The surface this binder covers is a mostly helical face of the target, with acidic side chains set among exposed aromatic rings and a lysine at one edge. The target is a Barstar (barnase inhibitor) domain-containing protein from Bacillota; barstar itself is known for blocking the ribonuclease barnase. The binder is a nanobody, a single antibody domain that reaches its target mainly through three loops, CDR1, CDR2 and CDR3. Everything here, structures and changes in binding alike, comes from computation, and nothing was measured in a laboratory.

Target sequence: MEERQIVLDFTGCKYITEVHWRIRDTFHFPGFYGENLDALWDMGCDYIGSWKPETTTAIIIRGVYQLPKDIREYFLDKIMGVFYDIENFYKDFKIKVRFKIKD
Starting nanobody: EVQLQESGGGLVQAGGSLRLSCAASGSVSSNAKRGWYRQAPGKQREVVAVILSGGNTNYVDSVKGRFTISRDNAKNTVYLQMNSLKPEDTAVYYCNVVKSPGGDNSEWGKGTLVTVSS

Computed backbone of the complex, before any changes:
Amino acid sequence: MEERQIVLDFTGCKYITEVHWRIRDTFHFPGFYGENLDALWDMGCDYIGSWKPETTTAIIIRGVYQLPKDIREYFLDKIMGVFYDIENFYKDFKIKVRFKIKD
Amino acid sequence: EVQLQESGGGLVQAGGSLRLSCAASGSVSSNAKRGWYRQAPGKQREVVAVILSGGNTNYVDSVKGRFTISRDNAKNTVYLQMNSLKPEDTAVYYCNVVKSPGGDNSEWGKGTLVTVSS
């Protein structure tokens, strides 16, 4: 069984732009990353779509409870929505990714 | 309003080849993710192949090794080269941009009919 883990940690973030910076750095997005939901979908799809088939990857998300309330709500509603959309998009192509919050 | 024109469909014998084209208007970014989809009578529309903004491609298993998606950014056109065609490939083929499912609904064009006879 081959499972890869990538940790996306938001501990210490105070602003939404820092959340985007952690995502950019963890997923190695190019510096022109636009820090919005459309950019996240676009670059997230490209990042995950470059993976070799038949490898299962878990993206472990930490530090969500520590986010300021307004940012935490936006993250859970909008950013996680994009992550789940990417997860679902790739299931037709045998690229297995799961986004898991572990606070 | 998205303006996409599919072309290149037709009647072909099993084992044959066709090349589909999808020309997009200038309002569609040349590096937008694009996909080919197909719908056989009585079935749901299904994805066939996608080309990502960075140029990587993904195929469903039923067409992998037989179909090739490619893009000409200068012409804002995406192609689907279909080789070793089978009667099971008979469908109306559509192209569209790939958008987040939680965003705006995609507009579908008329499609182009591919009929593969035995």

Residues are numbered sequentially along each chain, so antibody numbering schemes do not apply. In the starting design, the binder's Lys33 (CDR1) forms salt bridges with the target's Asp42 and Asp46. Leu52 and Ser53 (CDR2) sit near the same acids. Val47, Val50, Asn58 and Val60 lie against the target's Phe93, and Val50 also meets Phe89. Asp61 pairs with the target's Lys94. In CDR3, Val98 touches Phe89, while Ser100 and Pro101 reach Trp41 and Asp85.

What happens if the small, polar Ser100 in CDR3 becomes a larger, greasy leucine, S100L? The serine rests on the target's Trp41 and hydrogen-bonds to Asp85. The swap is predicted to be neutral, so the starting design remains the best design so far. Leu100 now packs on Leu37, Trp41 and Asp85. Perhaps the wider nonpolar contact makes up for the lost hydrogen bond.

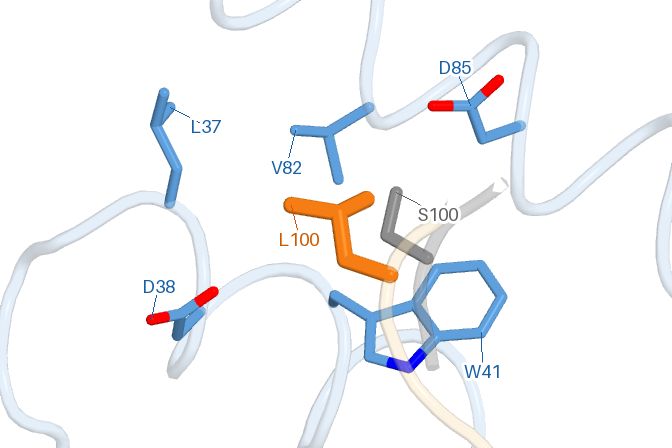
S100L in CDR3, old side chain gray and new one orange, with the target's Leu37, Asp38, Trp41, Val82 and Asp85 in blue. In every panel, a dashed line is a polar contact in that particular model; only those that persist from model to model count as bonds in the text.

Can three positions change together, as L52T/Y59Q/P101V? Leu52 packs on the target's Asp46 and Gly49, Tyr59 (also CDR2) only grazes Phe93, and Pro101 in CDR3 packs on Trp41 and Asp85. By the model, this design is about as likely to bind as the starting one, which stays in place. Thr52 hydrogen-bonds to Asp46, Gln59 still only grazes Phe93, and the backbone of Val101 hydrogen-bonds to Asp85. Nearby, Lys33 gives up its contacts with Asp42 and gains others with Phe89 and Tyr90. Gains and losses may cancel, but the three swaps cannot be judged separately.

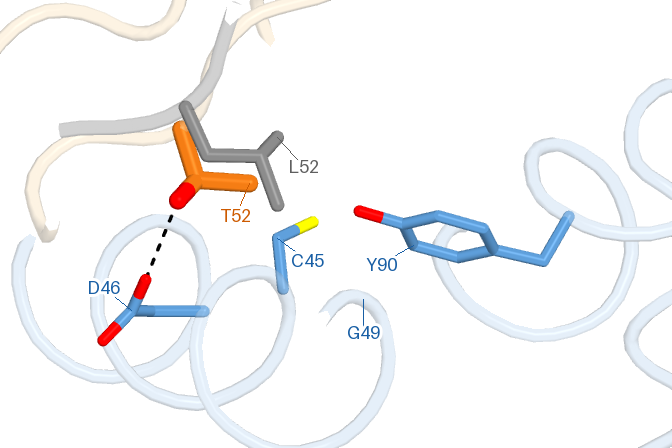
L52T in CDR2, near the target's Cys45, Asp46, Gly49 and Tyr90.

What does S53T/S100H do? Ser53 in CDR2 hydrogen-bonds to Asp42 through its side chain and to Asp46 through its backbone; Ser100 has the Trp41 and Asp85 contacts already described. This pair is a better predicted binder than the starting design, and becomes the best design so far. Thr53 keeps both hydrogen bonds. His100 keeps the bond to Asp85 and packs on both Trp41 and Asp85. A likely reason is that histidine offers an aromatic ring as well as polar atoms, though the pair does not show how much each swap contributes.

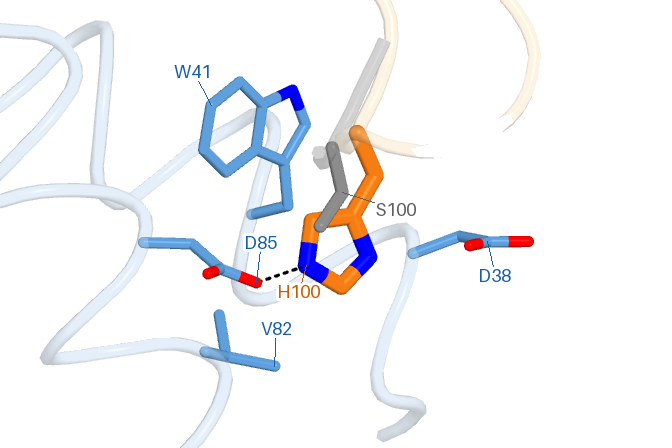
S100H in CDR3, facing the target's Asp38, Trp41, Val82 and Asp85.

How much does the side chain at position 50 matter? The next design is V50A/K99R. Val50 in CDR2 packs on the target's Phe89 and Phe93, while Lys99 in CDR3 only brushes Trp41. The pair is predicted to be strongly deleterious, and the S53T/S100H design is kept. Ala50 merely skims Phe93, Arg99 brushes Trp41 much as the lysine did, and Asn56 no longer packs on Ser50. The loss of nonpolar contact with the two phenylalanines is the likelier cause, although K99R was not tested alone.

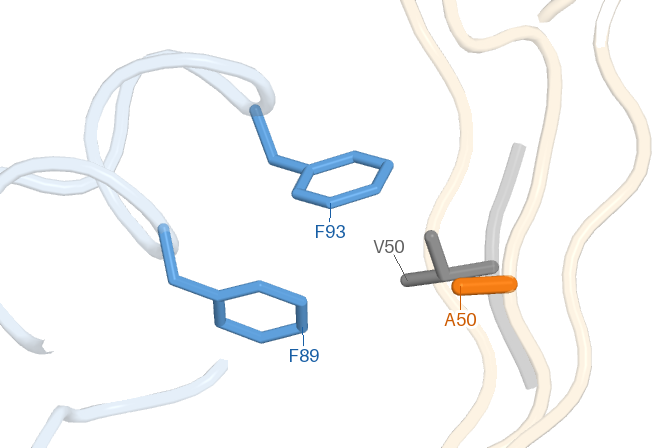
V50A in CDR2, next to the target's Phe89 and Phe93.

Could a different positive charge serve at position 33 if two neighbors change as well, in K33R/L52A/H100L? Lys33 bridges Asp42 and Asp46 and also hydrogen-bonds to the backbone of Asp42. Leu52 packs on Asp46 and Gly49, and His100 holds Trp41 and Asp85. This design ranks far lower than the best so far and is dropped. The model cannot place the changed complex reliably, so there are no new contacts to read. Keeping a positive charge at 33 is evidently not sufficient in this combination, but which swap does the harm is unknown.

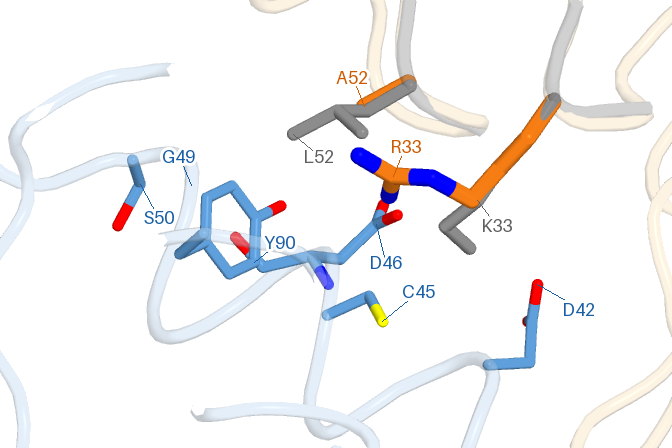
K33R and L52A laid onto the earlier design's pose, with the target's Asp42, Cys45, Asp46, Gly49, Ser50 and Tyr90.

Does the hydroxyl of Tyr59 matter? Y59F removes it from a CDR2 residue that only grazes the target's Phe93. The swap is expected to leave affinity essentially unchanged, and the best design so far stands. Phe59 makes the same faint contact, which fits a side chain that contributes little here.

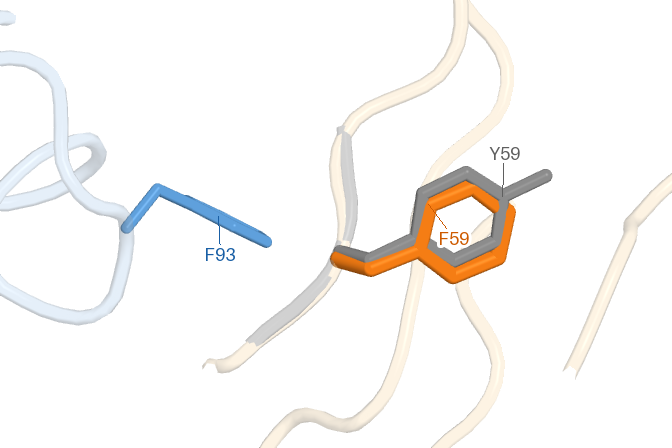
Y59F in CDR2, near the target's Phe93.

What if Lys33 becomes an aromatic residue, K33Y, with nothing else altered? The swap takes away the positive charge facing Asp42 and Asp46. It is expected to reduce affinity greatly, and the lysine stays. No trustworthy arrangement emerges for Tyr33. Since this is a single swap, the result belongs to position 33, and the lost charge pairing is a reasonable explanation.

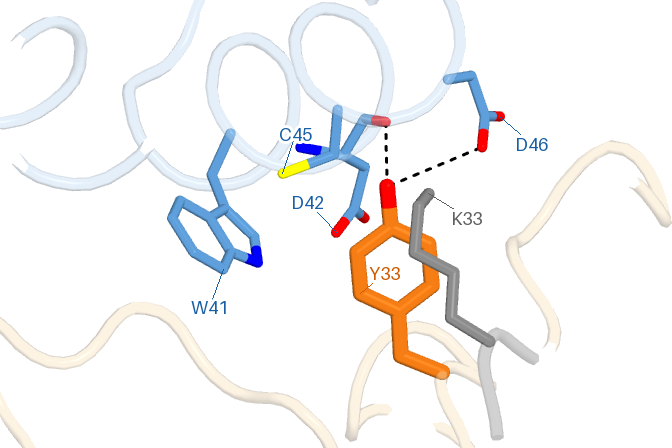
K33Y in CDR1, among the target's Trp41, Asp42, Cys45 and Asp46.

How does the tip of CDR2 respond to T53L/G54E? Thr53 hydrogen-bonds to Asp42 with its side chain and to Asp46 with its backbone, and Gly54 also offers Asp46 a backbone hydrogen bond. The model ranks this design lower, and it is not carried forward. Both backbone bonds to Asp46 survive, but the side-chain bond to Asp42 is gone, and Lys33 loses its packing on Asp42 and its salt bridge with Asp46. Leucine cannot hydrogen-bond through its side chain, and glutamate adds negative charge beside acids; either could contribute.

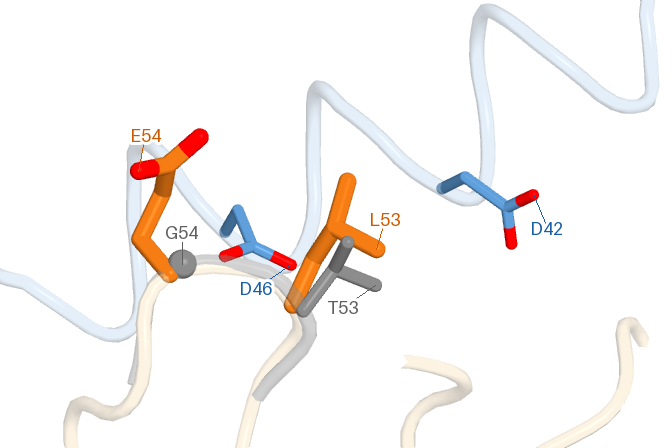
T53L and G54E in CDR2, by the target's Asp42 and Asp46.

Would a larger polar residue do at the same spot, in T53H alone? Here too the threonine's bond to Asp42 is at stake. The design is a poorer predicted binder, so Thr53 is retained. His53 keeps the backbone bond to Asp46 but makes no side-chain bond to Asp42. Being polar is apparently not enough; the bulkier ring may suit the position less well.

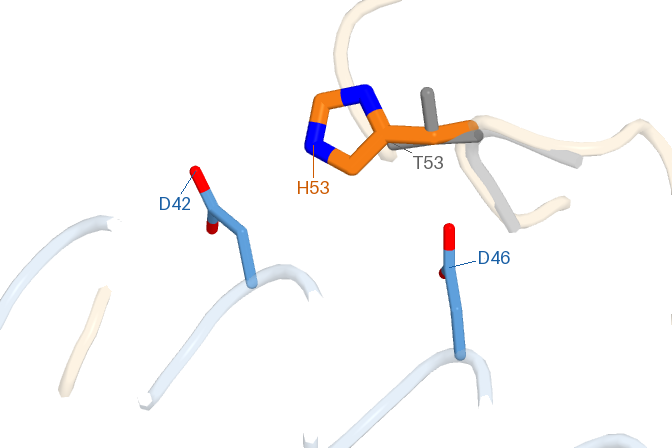
T53H in CDR2, by the target's Asp42 and Asp46.

Can a bigger ring at 100 work alongside a new acid at 58, in N58D/H100Y? Asn58 in CDR2 hydrogen-bonds to the backbone of the target's Gly49 and packs on Phe93, while His100 holds Trp41 and Asp85. The pair is much less likely to bind, by the model, and is set aside. The modelled complex is too uncertain to supply contacts. Aspartate brings negative charge to a largely acidic surface, which may hurt, but the tyrosine could share the blame.

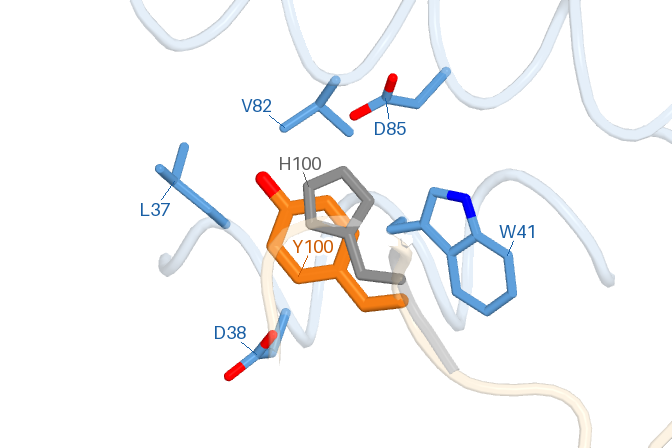
H100Y in CDR3, facing the target's Leu37, Asp38, Trp41, Val82 and Asp85.

What about the same acid at 58 with a greasy residue at 33, K33I/N58D? Lys33 still has its charge pairs with Asp42 and Asp46, and Asn58 its contacts with Gly49 and Phe93. Together the swaps are predicted to be severely deleterious, and the best design so far is unchanged. Again no dependable pose is available. The pair removes a positive charge and adds a negative one, both unfavorable near acids, but the two effects cannot be separated.

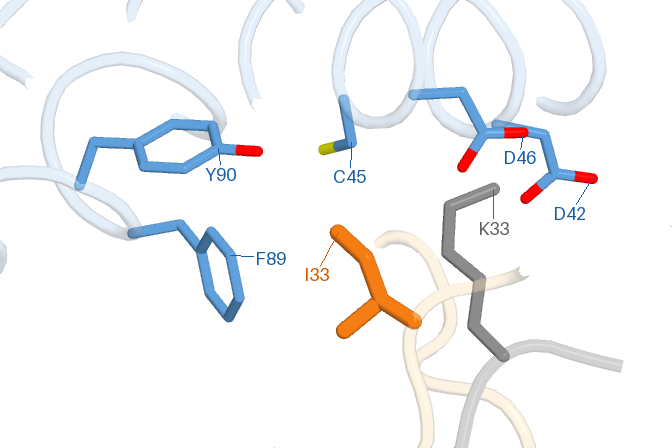
K33I in CDR1, near the target's Asp42, Cys45, Asp46, Phe89 and Tyr90.

Does a smaller greasy residue at 33 fare differently on its own, in K33V? The same salt bridges and backbone hydrogen bond are removed. Predicted affinity falls sharply, and Lys33 remains. Val33 only grazes Asp42. Elsewhere, the backbone of Val98 gains a bond to Trp41, and His100 trades its bond to Asp85 for one to Asp38, while Pro101 loses Trp41. These gains apparently do not repay the lost charge pairing.

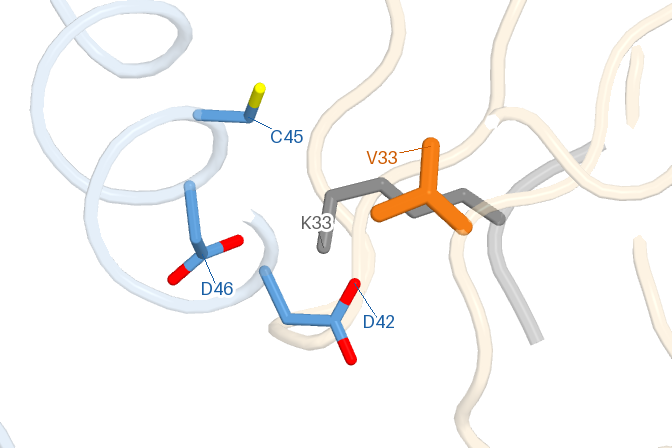
K33V in CDR1, beside the target's Asp42, Cys45 and Asp46.

How finely does position 52 sense shape? L52V keeps the side chain nonpolar but shortens it; Leu52 packs on Asp46 and Gly49. The design ranks far lower, and the leucine is kept. Val52 still packs on Asp46 but no longer reaches Gly49. Lost contact is a plausible part of the answer, though it seems a small change for so large a drop.

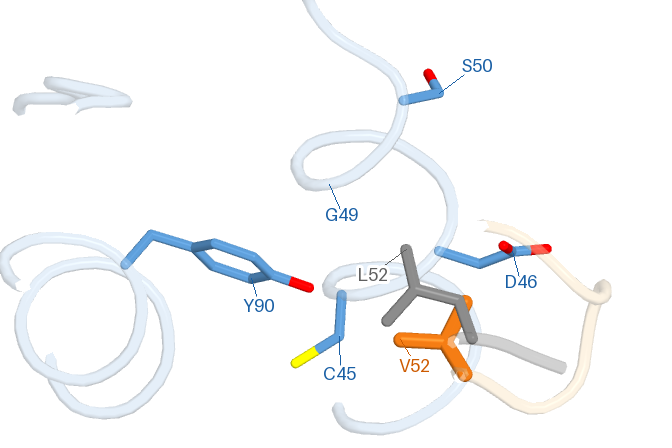
L52V in CDR2, near the target's Cys45, Asp46, Gly49, Ser50 and Tyr90.

Can a residue that makes no steady contact with the target still matter? N31D puts a negative charge in CDR1, at a position where Asn31 touches nothing consistently. The swap is predicted to be beneficial, and this becomes the best design so far. Asp31 makes no steady contact either, and Asn58 even loses its bond to the backbone of Gly49. The contacts do not explain the gain.

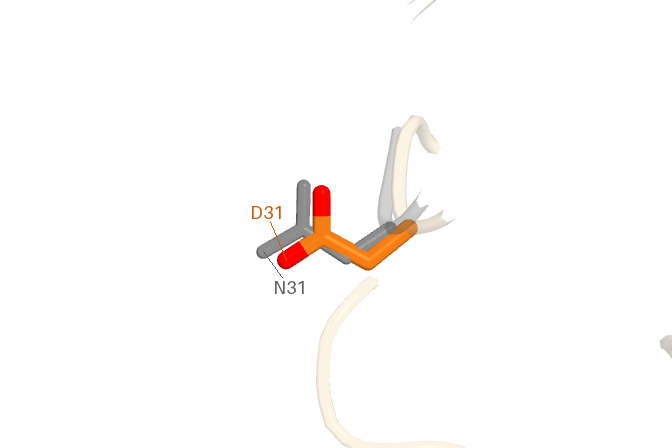
N31D in CDR1, with no target residue close enough to be drawn.

What if three contact positions change at once, in K33M/L52A/P101K? Lys33 has its salt bridges with Asp42 and Asp46, Leu52 packs on Asp46, Gly49 and Phe89, and Pro101 packs on Trp41 and Asp85. This design ranks higher and replaces the N31D design as the best so far. Met33 packs on Trp41, Cys45 and Phe89, and Ala52 keeps only Asp46. Lys101 packs on Asp85 and bonds to it through its backbone. Asn56 gains hydrogen bonds to Asp46, and Asn58 regains Gly49, while Thr53 loses its backbone bond to Asp46 and His100 its bond to Asp85. One reading is that nonpolar contact at 33, with a positive charge now at 101, makes up for the lost salt bridges; the swaps were never tested singly on this background.

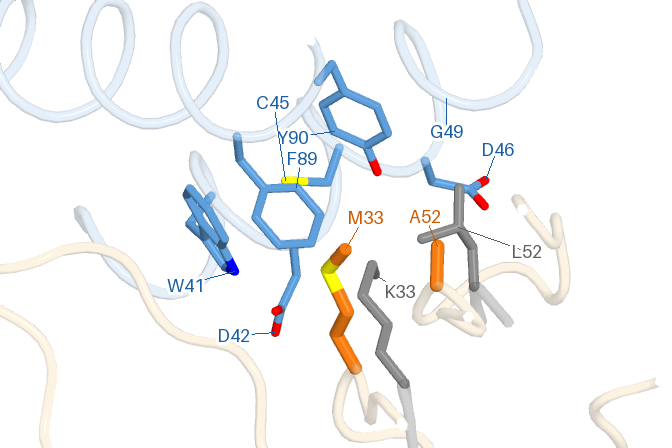
K33M and L52A, with the target's Trp41, Asp42, Cys45, Asp46, Gly49, Phe89 and Tyr90.

Can the tip of CDR2 gain from a large ring, in G54F/Y59R? Gly54 gives Asp46 a backbone hydrogen bond, and Tyr59 only grazes Phe93. The pair is predicted to be neutral, so the best design so far holds its place. Phe54 keeps the backbone bond and adds packing on Pro30, Phe32, Met43 and Asp46; Arg59 still only grazes Phe93. Why so much added contact brings no predicted gain is not clear from the contacts.

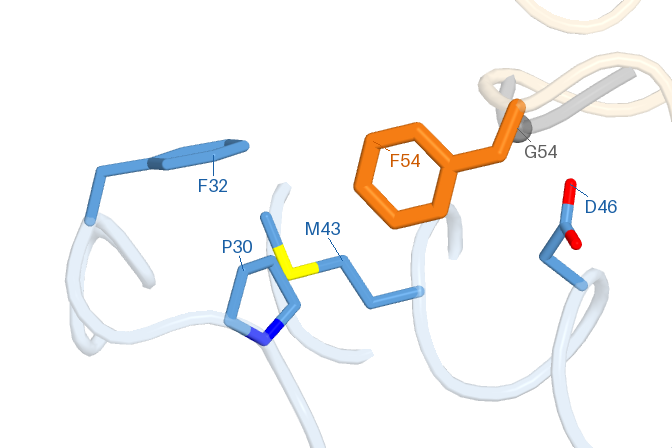
G54F in CDR2, near the target's Pro30, Phe32, Met43 and Asp46.

The overall best is therefore the K33M/L52A/P101K design, which also carries S53T, S100H and N31D. It ranks far higher than the starting design, and its modelled interface is confident.

Best design: EVQLQESGGGLVQAGGSLRLSCAASGSVSSDAMRGWYRQAPGKQREVVAVIATGGNTNYVDSVKGRFTISRDNAKNTVYLQMNSLKPEDTAVYYCNVVKHKGGDNSEWGKGTLVTVSS

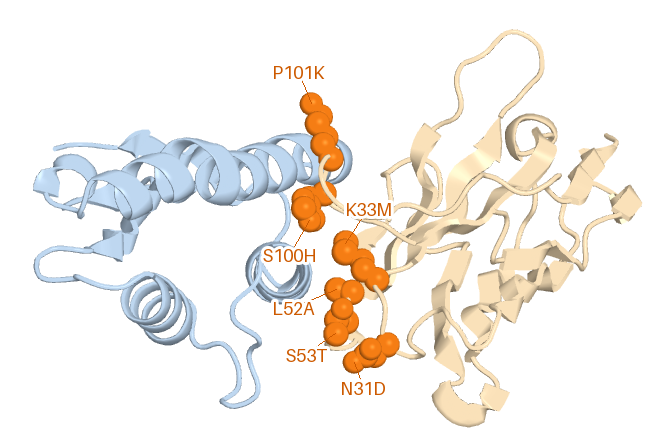
The whole final complex, target pale blue and binder pale orange, with the side chains that differ from the start shown as orange spheres.

What does this target want from a binder? The predictions favor a nonpolar side chain at 50, where valine fills the space against Phe89 and Phe93. At 33 they favor lysine facing Asp42 and Asp46, or methionine in the company of L52A and P101K; tyrosine or valine alone is best avoided. Position 53 suits a small hydroxyl residue, since both leucine (in a pair) and histidine rank lower. Position 100 takes histidine well against Trp41 and Asp85, though its benefit came alongside S53T.

Position 52 depends on its surroundings: valine alone does badly, yet alanine appears in both a failing and a winning trio. Lysine at 101 fits beside Asp85, again only as part of a trio. Asparagine at 58 is the safer choice, as aspartate appears only in failing pairs. Position 59 tolerates change, and 31 shows that a swap can help, by prediction, without touching the target. Asp61, paired with Lys94, was never varied, so keeping it is simply prudent.